# A nanobody against a Clostridium DUF2577 protein

The surface covered by this nanobody was a patch of beta strands and adjoining loops on a DUF2577 domain-containing protein from Clostridium. It offered an exposed strand edge, with hydrophobic side chains among polar and charged ones.

Target sequence: MSYDIDFAKEIRGRDNESYMGVIVGIVAKENPLIISIYNGEGLFTGDNLYICKSVTEYHIPFSLSCPDGQVTGTITHEGVKTGERVACIATEDNQKLFVIDKLV

Starting nanobody: EVQLVESGGGVVQPGGSLRLSCAASGFAFSDKSMYWYRQAAGIERELIASIDPDGEANYVKSVKGRFTISRDNSENTMYLQMNSLRAEDTGLYYCATTRESDGSGFIRLHWGQGTLVTVSS

Computed backbone of the complex, before any changes:
């Protein structure tokens, strides 16, 4: 009884403390990407970033059929810009930073 | 010992100009990227500009076209020329550079003490 309660309490505590929280980064430079984190206490750069597609620039071609014929073009997804906020997760050894998505 | 000393802050009217300086010592200045951050009261410190060793500058949108970052490697000094100043530019301005890596992917910054810029009528 007491052991089971203490065990459940310890697991919940570990989940709260051991779960890597999302941290907010600021884009310091776009190309190559450099992220400033912890209110400017440091940077992640270069080979230490895992960059999700949502923060990159990419182009989506489209084609629409209309009564007058076919219309084509591209939709551009803009990448992050210097000064924008991004949601990030650092690996537990602080070797890499996942850059997940832009914050608004 | 790494030292960064900002100067040139002051009180200026909207539309005015200021030039900030960051005197650096204790490291190989010409090999390092340099950064300007600013912090308004009650707000997180924000990056505003950077300059790499080759002189390539980057700016956040809110200052691009109004601020110019530059460096003089012979004087170990970085500058921020601020033109067309606005009330929202009020804050403490810090220069920063990277510390030596400790083997992790996270590179801490050295900071100066900051210089206060106040834009008010």
């Amino acid at each position: 009884m007491s052991y089971d309660i203490d065990f459940a309490k310890e697991i919940r505590g570990r989940d709260n403390e051991s779960y890597m929280g999302v941290i907010v980064g600021i884009v310091a430079k776009e190309n190559p990407l450099i992220i400033s984190i912890y209110n400017g206490e440091g940077l992640f750069t270069g080979d230490n970033l895992y960059i999700c597609k949502s923060v990159t620039e990419y182009h989506i071609p489209f084609s629409l059929s209309c009564p007058d014929g076919q219309v084509t073009g591209t939709i551009t997804h803009e990448g992050v810009k210097t000064g924008e906020r991004v949601a990030c997760i650092a690996t537990e050894d602080n070797q890499k930073l996942f850059v997940i998505d832009k914050l608004v | 010992e790494v030292q960064l000393v900002e100067s040139g802050g002051g009180v200026v009217q909207p539309g005015g100009s200021l030039r900030l300086s960051c005197a650096a010592s204790g490291f190989a200045f010409s090999d390092k990227s340099m950064y300007w951050y600013r912090q308004a009261a009650g707000i997180e410190r924000e990056l505003i500009a950077s300059i790499d060793p080759d002189g390539e500058a980057n700016y956040v949108k809110s200052v691009k076209g109004r601020f110019t970052i530059s460096r003089d490697n012979s004087e170990n000094t970085m500058y921020l020329q601020m033109n067309s100043l606005r009330a929202e530019d009020t804050g403490l301005y810090y220069c920063a550079t990277t510390r030596e890596s400790d083997g992790s992917g996270f590179i801490r910054l050295h900071w100066g003490q900051g210089t206060l810029v106040t834009v008010s009528s």

Structures and effects alike were computed rather than measured, each effect reflecting how a model rated the predicted interface. Numbering is sequential along each chain, with no antibody scheme applied.

At the start, CDR3 lay along the strand edge, with backbone hydrogen bonds from binder Gly105, Ile107 and Leu109 to target Asn94, Leu43 and Glu41, respectively. Binder Phe106 sat against target Ile37, Tyr38, Glu41, Gly42 and Phe44. Each mutant was compared with the baseline, the best design up to that point.

## 1. D52T, R108S and L109I

The mutant carrying D52T, R108S and L109I was expected to be a weaker binder. In the baseline, binder Arg108 formed a salt bridge with target Glu41, Leu109 lay over target Gly42 and Leu43, and Asp52 grazed target Lys29. The mutant could not be placed reliably, so a lost charge pair or an awkward beta-branched side chain at 109 remained conjecture.

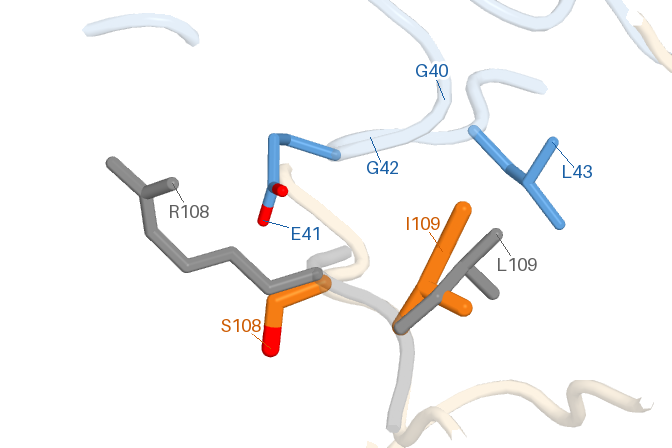
L109I and R108S beside target Gly40 to Leu43, with old side chains in gray, new ones in orange and target residues in blue. Each close-up shows one of several predicted models, with close polar atoms joined by dashes; the description keeps to bonds found in a majority of the models.

## 2. S104T and L109F

S104T with L109F gave a predicted gain and became the baseline. Binder Phe109 kept the backbone bond to target Glu41 and covered Gly40 as well as Gly42 and Leu43. Glycines leave the backbone exposed, which plausibly suited a flat ring. Binder Thr104 settled against target Asn94, which serine had only brushed, and binder Phe106 reached target Leu43. Either substitution could have contributed.

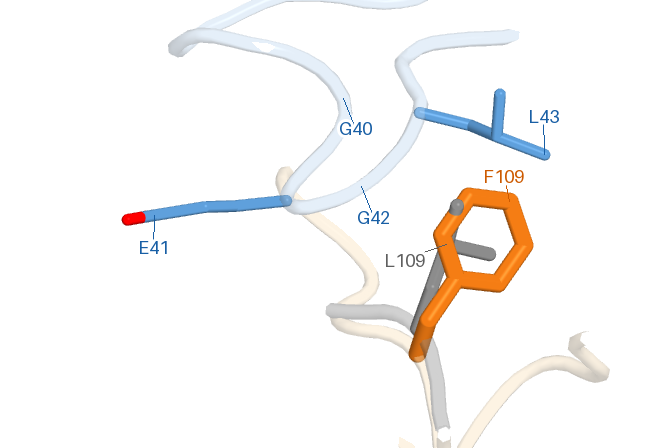
L109F with target Gly40, Glu41, Gly42 and Leu43.

## 3. S50D and T104N

Predicted affinity decreased sharply with S50D and T104N. Binder Ser50 had lightly touched target Ala28, and Thr104 had rested on target Asn94. No dependable complex emerged, although a carboxylate beside a nonpolar alanine might have been costly to desolvate.

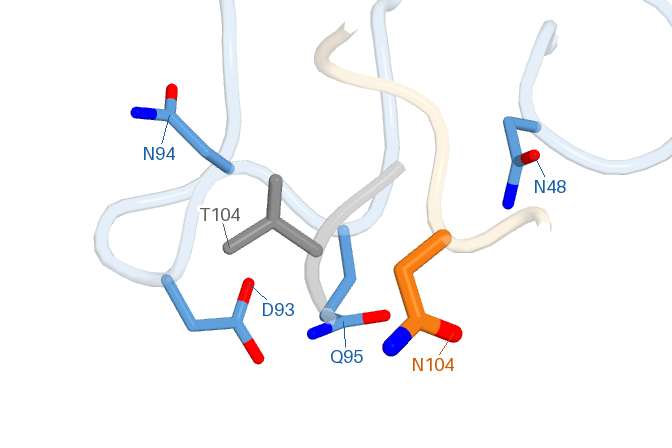
T104N, laid onto the baseline pose, near target Asp93, Asn94 and Gln95.

## 4. E56D and F106M

Combining E56D and F106M was computed to be unfavorable. In CDR2, the shorter Asp56 lost the salt bridge that glutamate had made with target Lys29. Binder Met106 kept much of the ring's packing and added some against target Asn94, but no longer reached Glu41 or Leu43. The backbone bond from binder Phe109 to target Glu41 also disappeared, so the cost could have arisen in either loop.

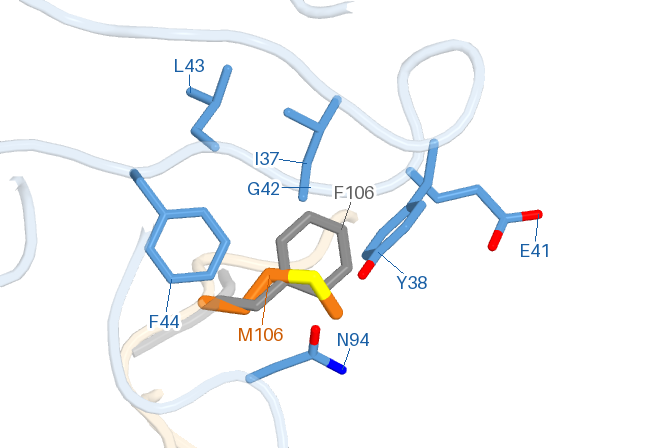
F106M among target Ile37, Tyr38, Glu41 to Phe44, and Asn94.

## 5. I107L and R108W

With I107L and R108W, predicted affinity increased, and both were carried forward. Binder Leu107 retained the backbone bond to target Leu43, while Trp108 leaned on target Glu41 in place of the salt bridge. Binder Thr98 and Phe109 gained packing against target Leu43 and Glu41, respectively, although Phe106 lost a backbone bond to target Asn94. Fuller coverage of the strand apparently outweighed the lost polar contacts.

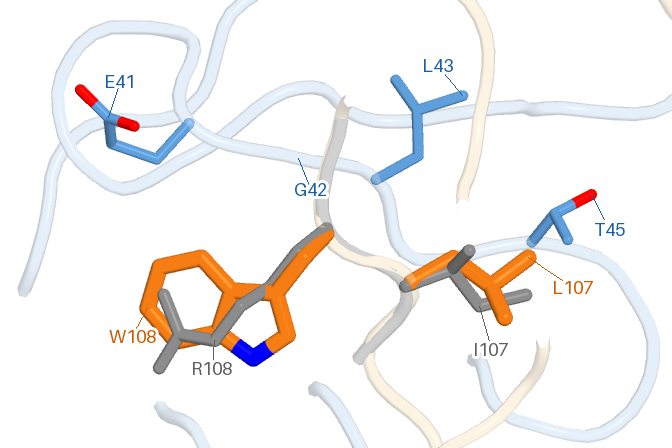
I107L and R108W alongside target Glu41, Gly42, Leu43 and Thr45.

## 6. N58H, G105V and F106Y

N58H, G105V and F106Y together brought a large predicted loss. Binder Asn58 had only skimmed target Ala28, Lys29 and Thr82, whereas Gly105 had bonded to the backbone of target Asn94, next to the closely packed Phe106. Valine might have distorted that stretch of loop, and tyrosine added a hydroxyl to a largely hydrophobic site, but the mutant's position was too uncertain to tell.

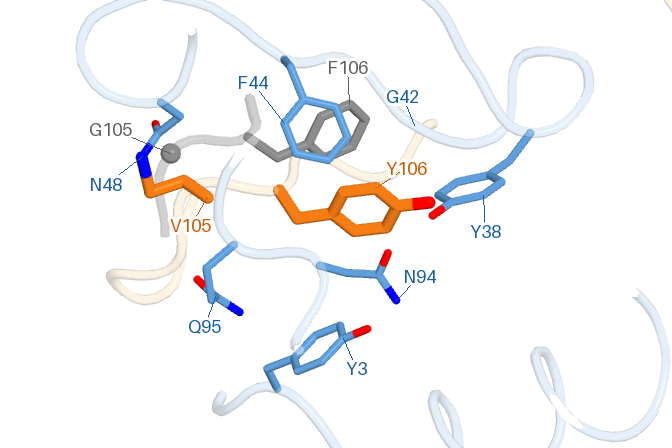
F106Y and G105V near target Tyr38, Gly42, Phe44, Asn94 and Gln95.

## 7. L107I and F109L

Restoring two starting residues through L107I and F109L was computed to be strongly unfavorable. Both kept their backbone bonds to the target strand, but Leu109 no longer covered target Gly40. Binder Thr98, Gly103 and Thr104 also lost contacts with target Leu43, Gln95 and Asn94, respectively. This suggested that side-chain shape at one or both positions helped seat the whole loop.

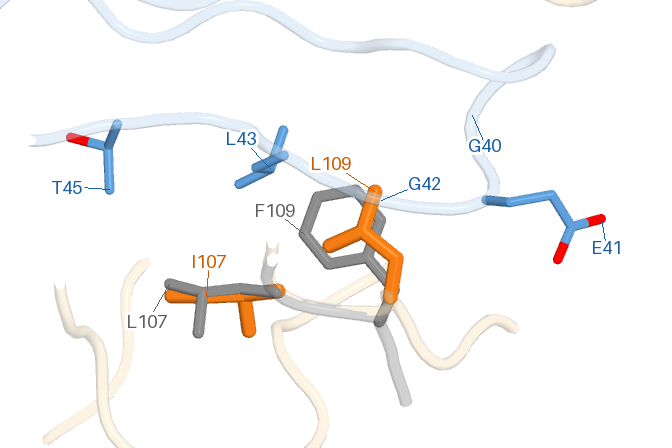
F109L and L107I against target Gly40 to Leu43 and Thr45.

## 8. Y59H and F106Y

The Y59H and F106Y mutant was expected to be a much weaker binder. Binder residue 59 stayed in marginal contact with target Thr82. Binder Tyr106 lost packing against target Glu41 but hydrogen bonded to the backbone of Ile37 and Gly42, and framework Trp111 gained a bond to target Glu41. These contacts did not readily explain the result; perhaps burying the hydroxyl cost more than its bonds returned.

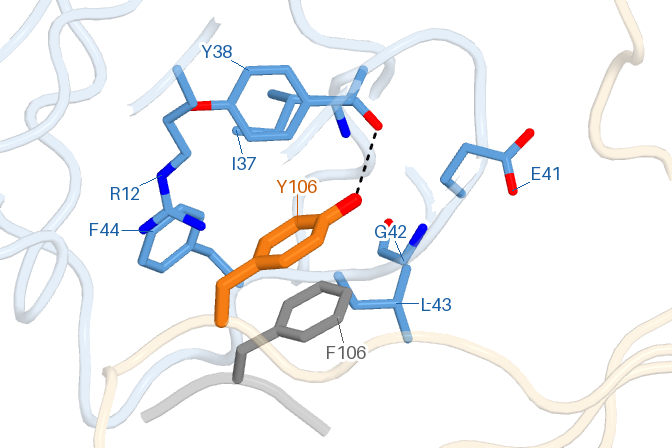
F106Y with target Arg12, Ile37, Tyr38 and Glu41 to Phe44.

## 9. G103L and L107F

A large predicted loss followed G103L and L107F. Binder Gly103 had used its backbone to bond with target Gln95, and Leu107 had paired with target Leu43. The mutant had no well-defined binding mode. Leucine might have restricted the loop's conformation, or the ring at 107 might have crowded the strand.

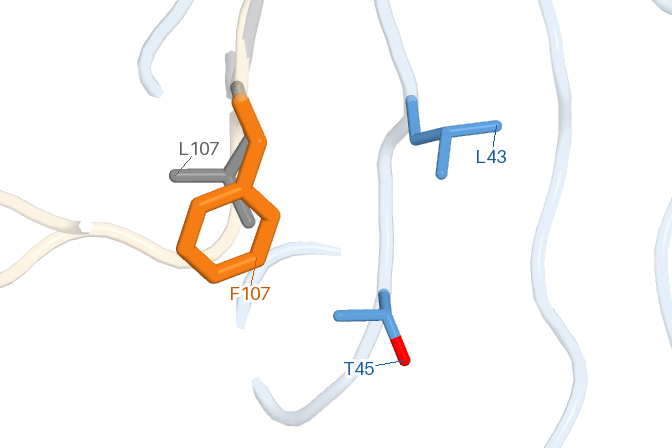
L107F beside target Leu43 and Thr45.

## 10. D52Y, Y59F and F106Y

Predicted affinity decreased steeply with D52Y, Y59F and F106Y. In this baseline, binder Asp52 formed a salt bridge with target Lys29, which tyrosine replaced with simple packing. Binder Phe59 remained at the fringe of target Thr82. Tyr106 and Trp111 made the same new hydrogen bonds as in mutant 8, again without rescuing the design. The missing charge and the hydroxyl at 106 were both plausible causes.

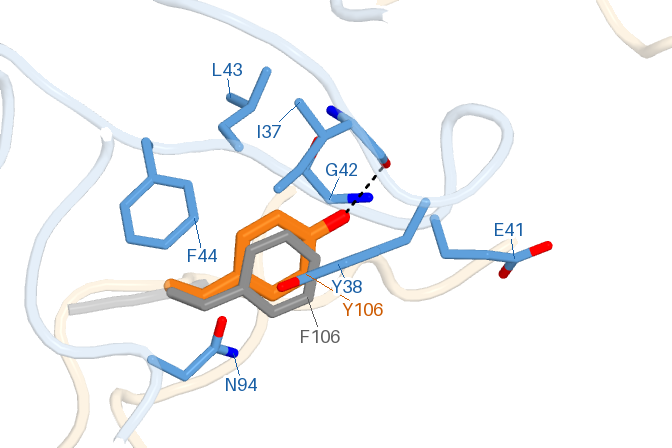
F106Y surrounded by target Ile37, Tyr38, Glu41 to Phe44, and Asn94.

## 11. Y35W, D52L and F106S

Y35W, D52L and F106S were computed to be highly unfavorable as a set. They enlarged the CDR1 ring that had rested on target Leu43, removed a charged partner of target Lys29, and left a small polar group where binder Phe106 had packed broadly. Without a trustworthy complex, these effects could not be separated.

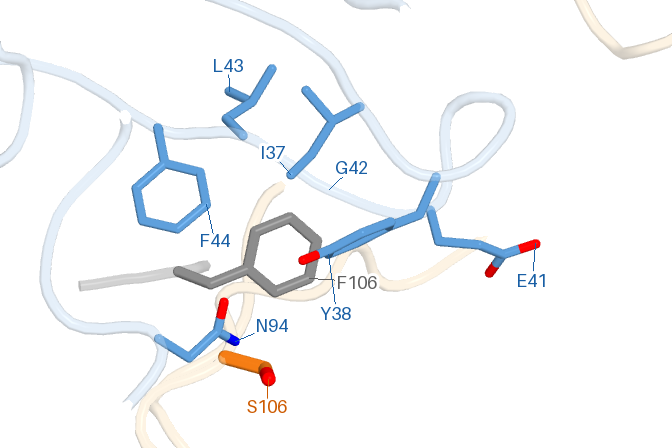
F106S, superimposed on the baseline pose, with target Ile37, Tyr38, Glu41 to Phe44, and Asn94.

## 12. N58F, Y59V and F109L

N58F, Y59V and F109L produced a large predicted loss. The two CDR2 residues had made only glancing contact around target Thr82, while binder Phe109 had spanned target Gly40 to Leu43. The mutant's placement was unresolved. Removing the ring at 109 had also accompanied the loss in mutant 7, though neither mutant isolated it.

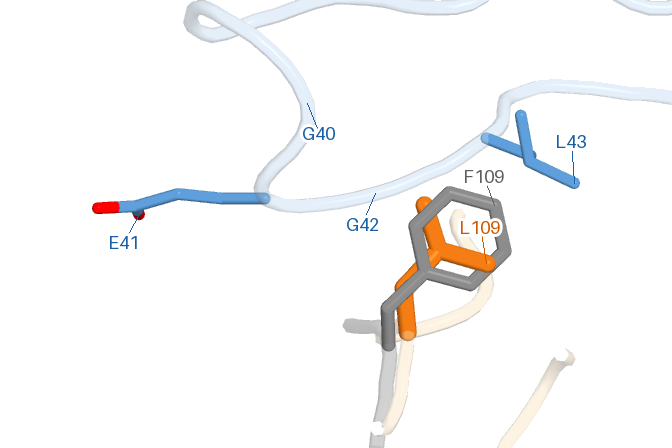
F109L over target Gly40, Glu41, Gly42 and Leu43.

## 13. A28T, S50G and Y59F

The mutant with A28T, S50G and Y59F was expected to be a stronger binder, and it became the baseline. The binder's own residue 28, in CDR1, had no consistent target contact before or after. Gly50 gave up serine's faint contact with target Ala28, and Phe59 still only brushed target Thr82.

The visible difference lay at the unchanged binder Asn58, which now hydrogen bonded to target Thr82 and the backbone of target Ala28, and lay against Lys29. Trimming residue 50 might have let CDR2 settle closer, but no single substitution could be credited.

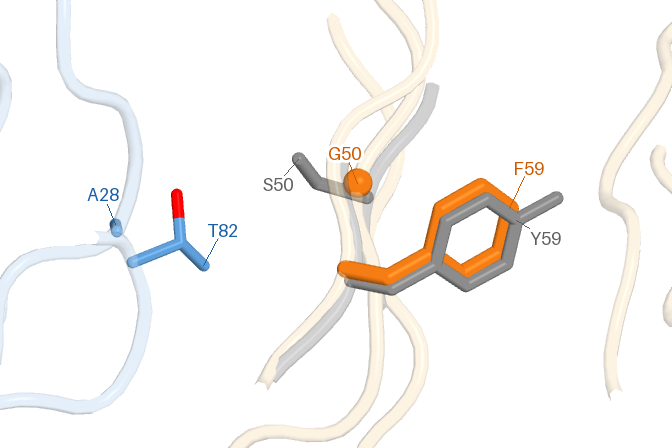
Y59F and S50G near target Ala28 and Thr82.

## 14. L107I and W108R

L107I and W108R, the reverse of mutant 5, decreased predicted affinity. Binder Ile107 kept the backbone bond to target Leu43, but Arg108 hardly reached target Glu41 and did not restore the salt bridge. Binder Phe106 regained its backbone bond to target Asn94, while Asn58 lost its new hydrogen bonds and Gly105 lost one to target Gln95. The leucine and tryptophan pair thus seemed to support contacts well beyond its own.

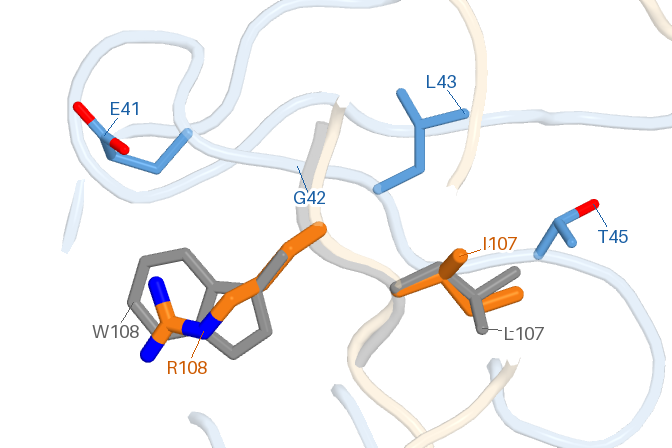
L107I and W108R beside target Glu41, Gly42, Leu43 and Thr45.

## 15. F106N and W108R

Pairing F106N with W108R led to a large predicted loss. Two aromatic binder side chains became polar, one formerly nestled against target Ile37, Tyr38 and Phe44, the other against target Glu41. Lost packing was a reasonable inference, although no convincing bound arrangement was found.

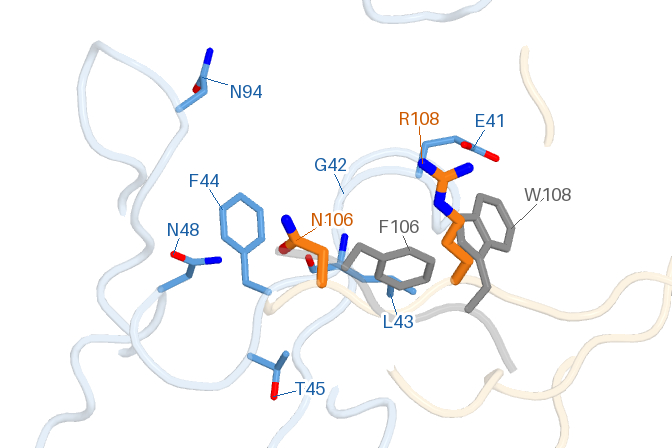
F106N and W108R with target Glu41 to Thr45, Asn48 and Asn94.

## 16. D52K and L107N

D52K with L107N was computed to be very unfavorable. Lysine put a positive charge where binder Asp52 had paired with target Lys29, inviting repulsion. Asparagine, a poorer strand former than leucine, might have disturbed the pairing with target Leu43. The complex was too uncertain to confirm either idea.

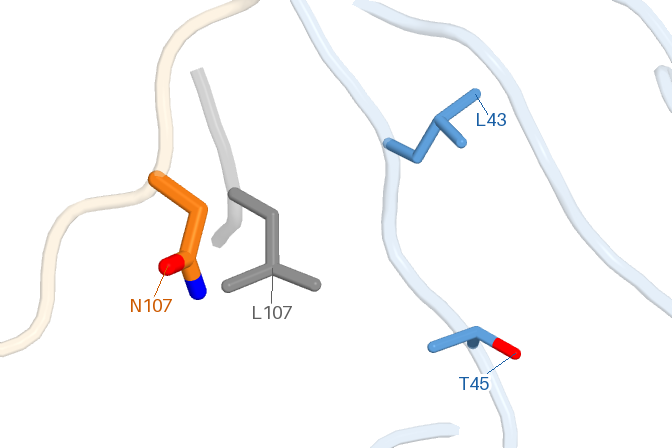
L107N, placed on the baseline pose, next to target Leu43 and Thr45.

## The resulting design

Mutant 13 was the best overall, carrying A28T, S50G, Y59F, S104T, I107L, R108W and L109F. It was expected to be a much stronger binder than the starting nanobody, with moderate confidence in its predicted interface.

Final sequence: EVQLVESGGGVVQPGGSLRLSCAASGFTFSDKSMYWYRQAAGIERELIAGIDPDGEANFVKSVKGRFTISRDNSENTMYLQMNSLRAEDTGLYYCATTRESDGTGFLWFHWGQGTLVTVSS

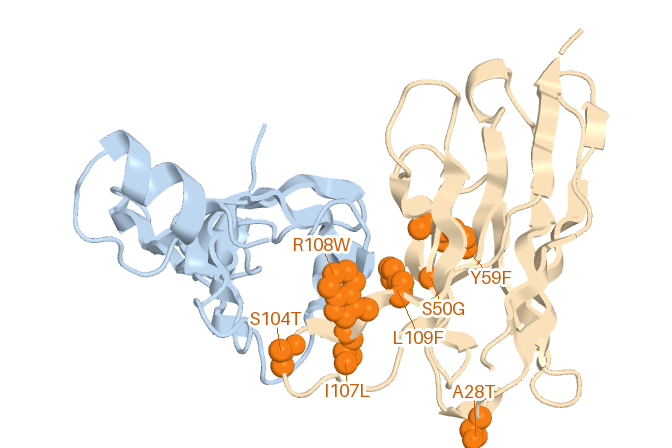
The whole final complex, with the target in pale blue, the binder in pale orange and side chains that differ from the start as orange spheres.

## What this target wants from a binder

The predictions favored a CDR3 that paired its backbone with target Glu41, Leu43 and Asn94 and covered the strand with large hydrophobic side chains. On the binder, that meant phenylalanine at 106 against target Ile37, Tyr38 and Phe44, leucine at 107, tryptophan at 108 on target Glu41, and phenylalanine at 109 across target Gly40 to Leu43. Glycines at 103 and 105, flanking a threonine, suited the target loop at Asn94 and Gln95.

In CDR2, the favored arrangement had Asp52 and Glu56 paired with target Lys29, glycine at 50, and Asn58 bridging target Ala28 and Thr82.

The predictions argued against replacing binder Phe106, even with tyrosine, shrinking Phe109, enlarging the CDR3 glycines or removing the acid at 52. Because substitutions always came in groups, these preferences remained inferences, best supported where the same pattern recurred across mutants.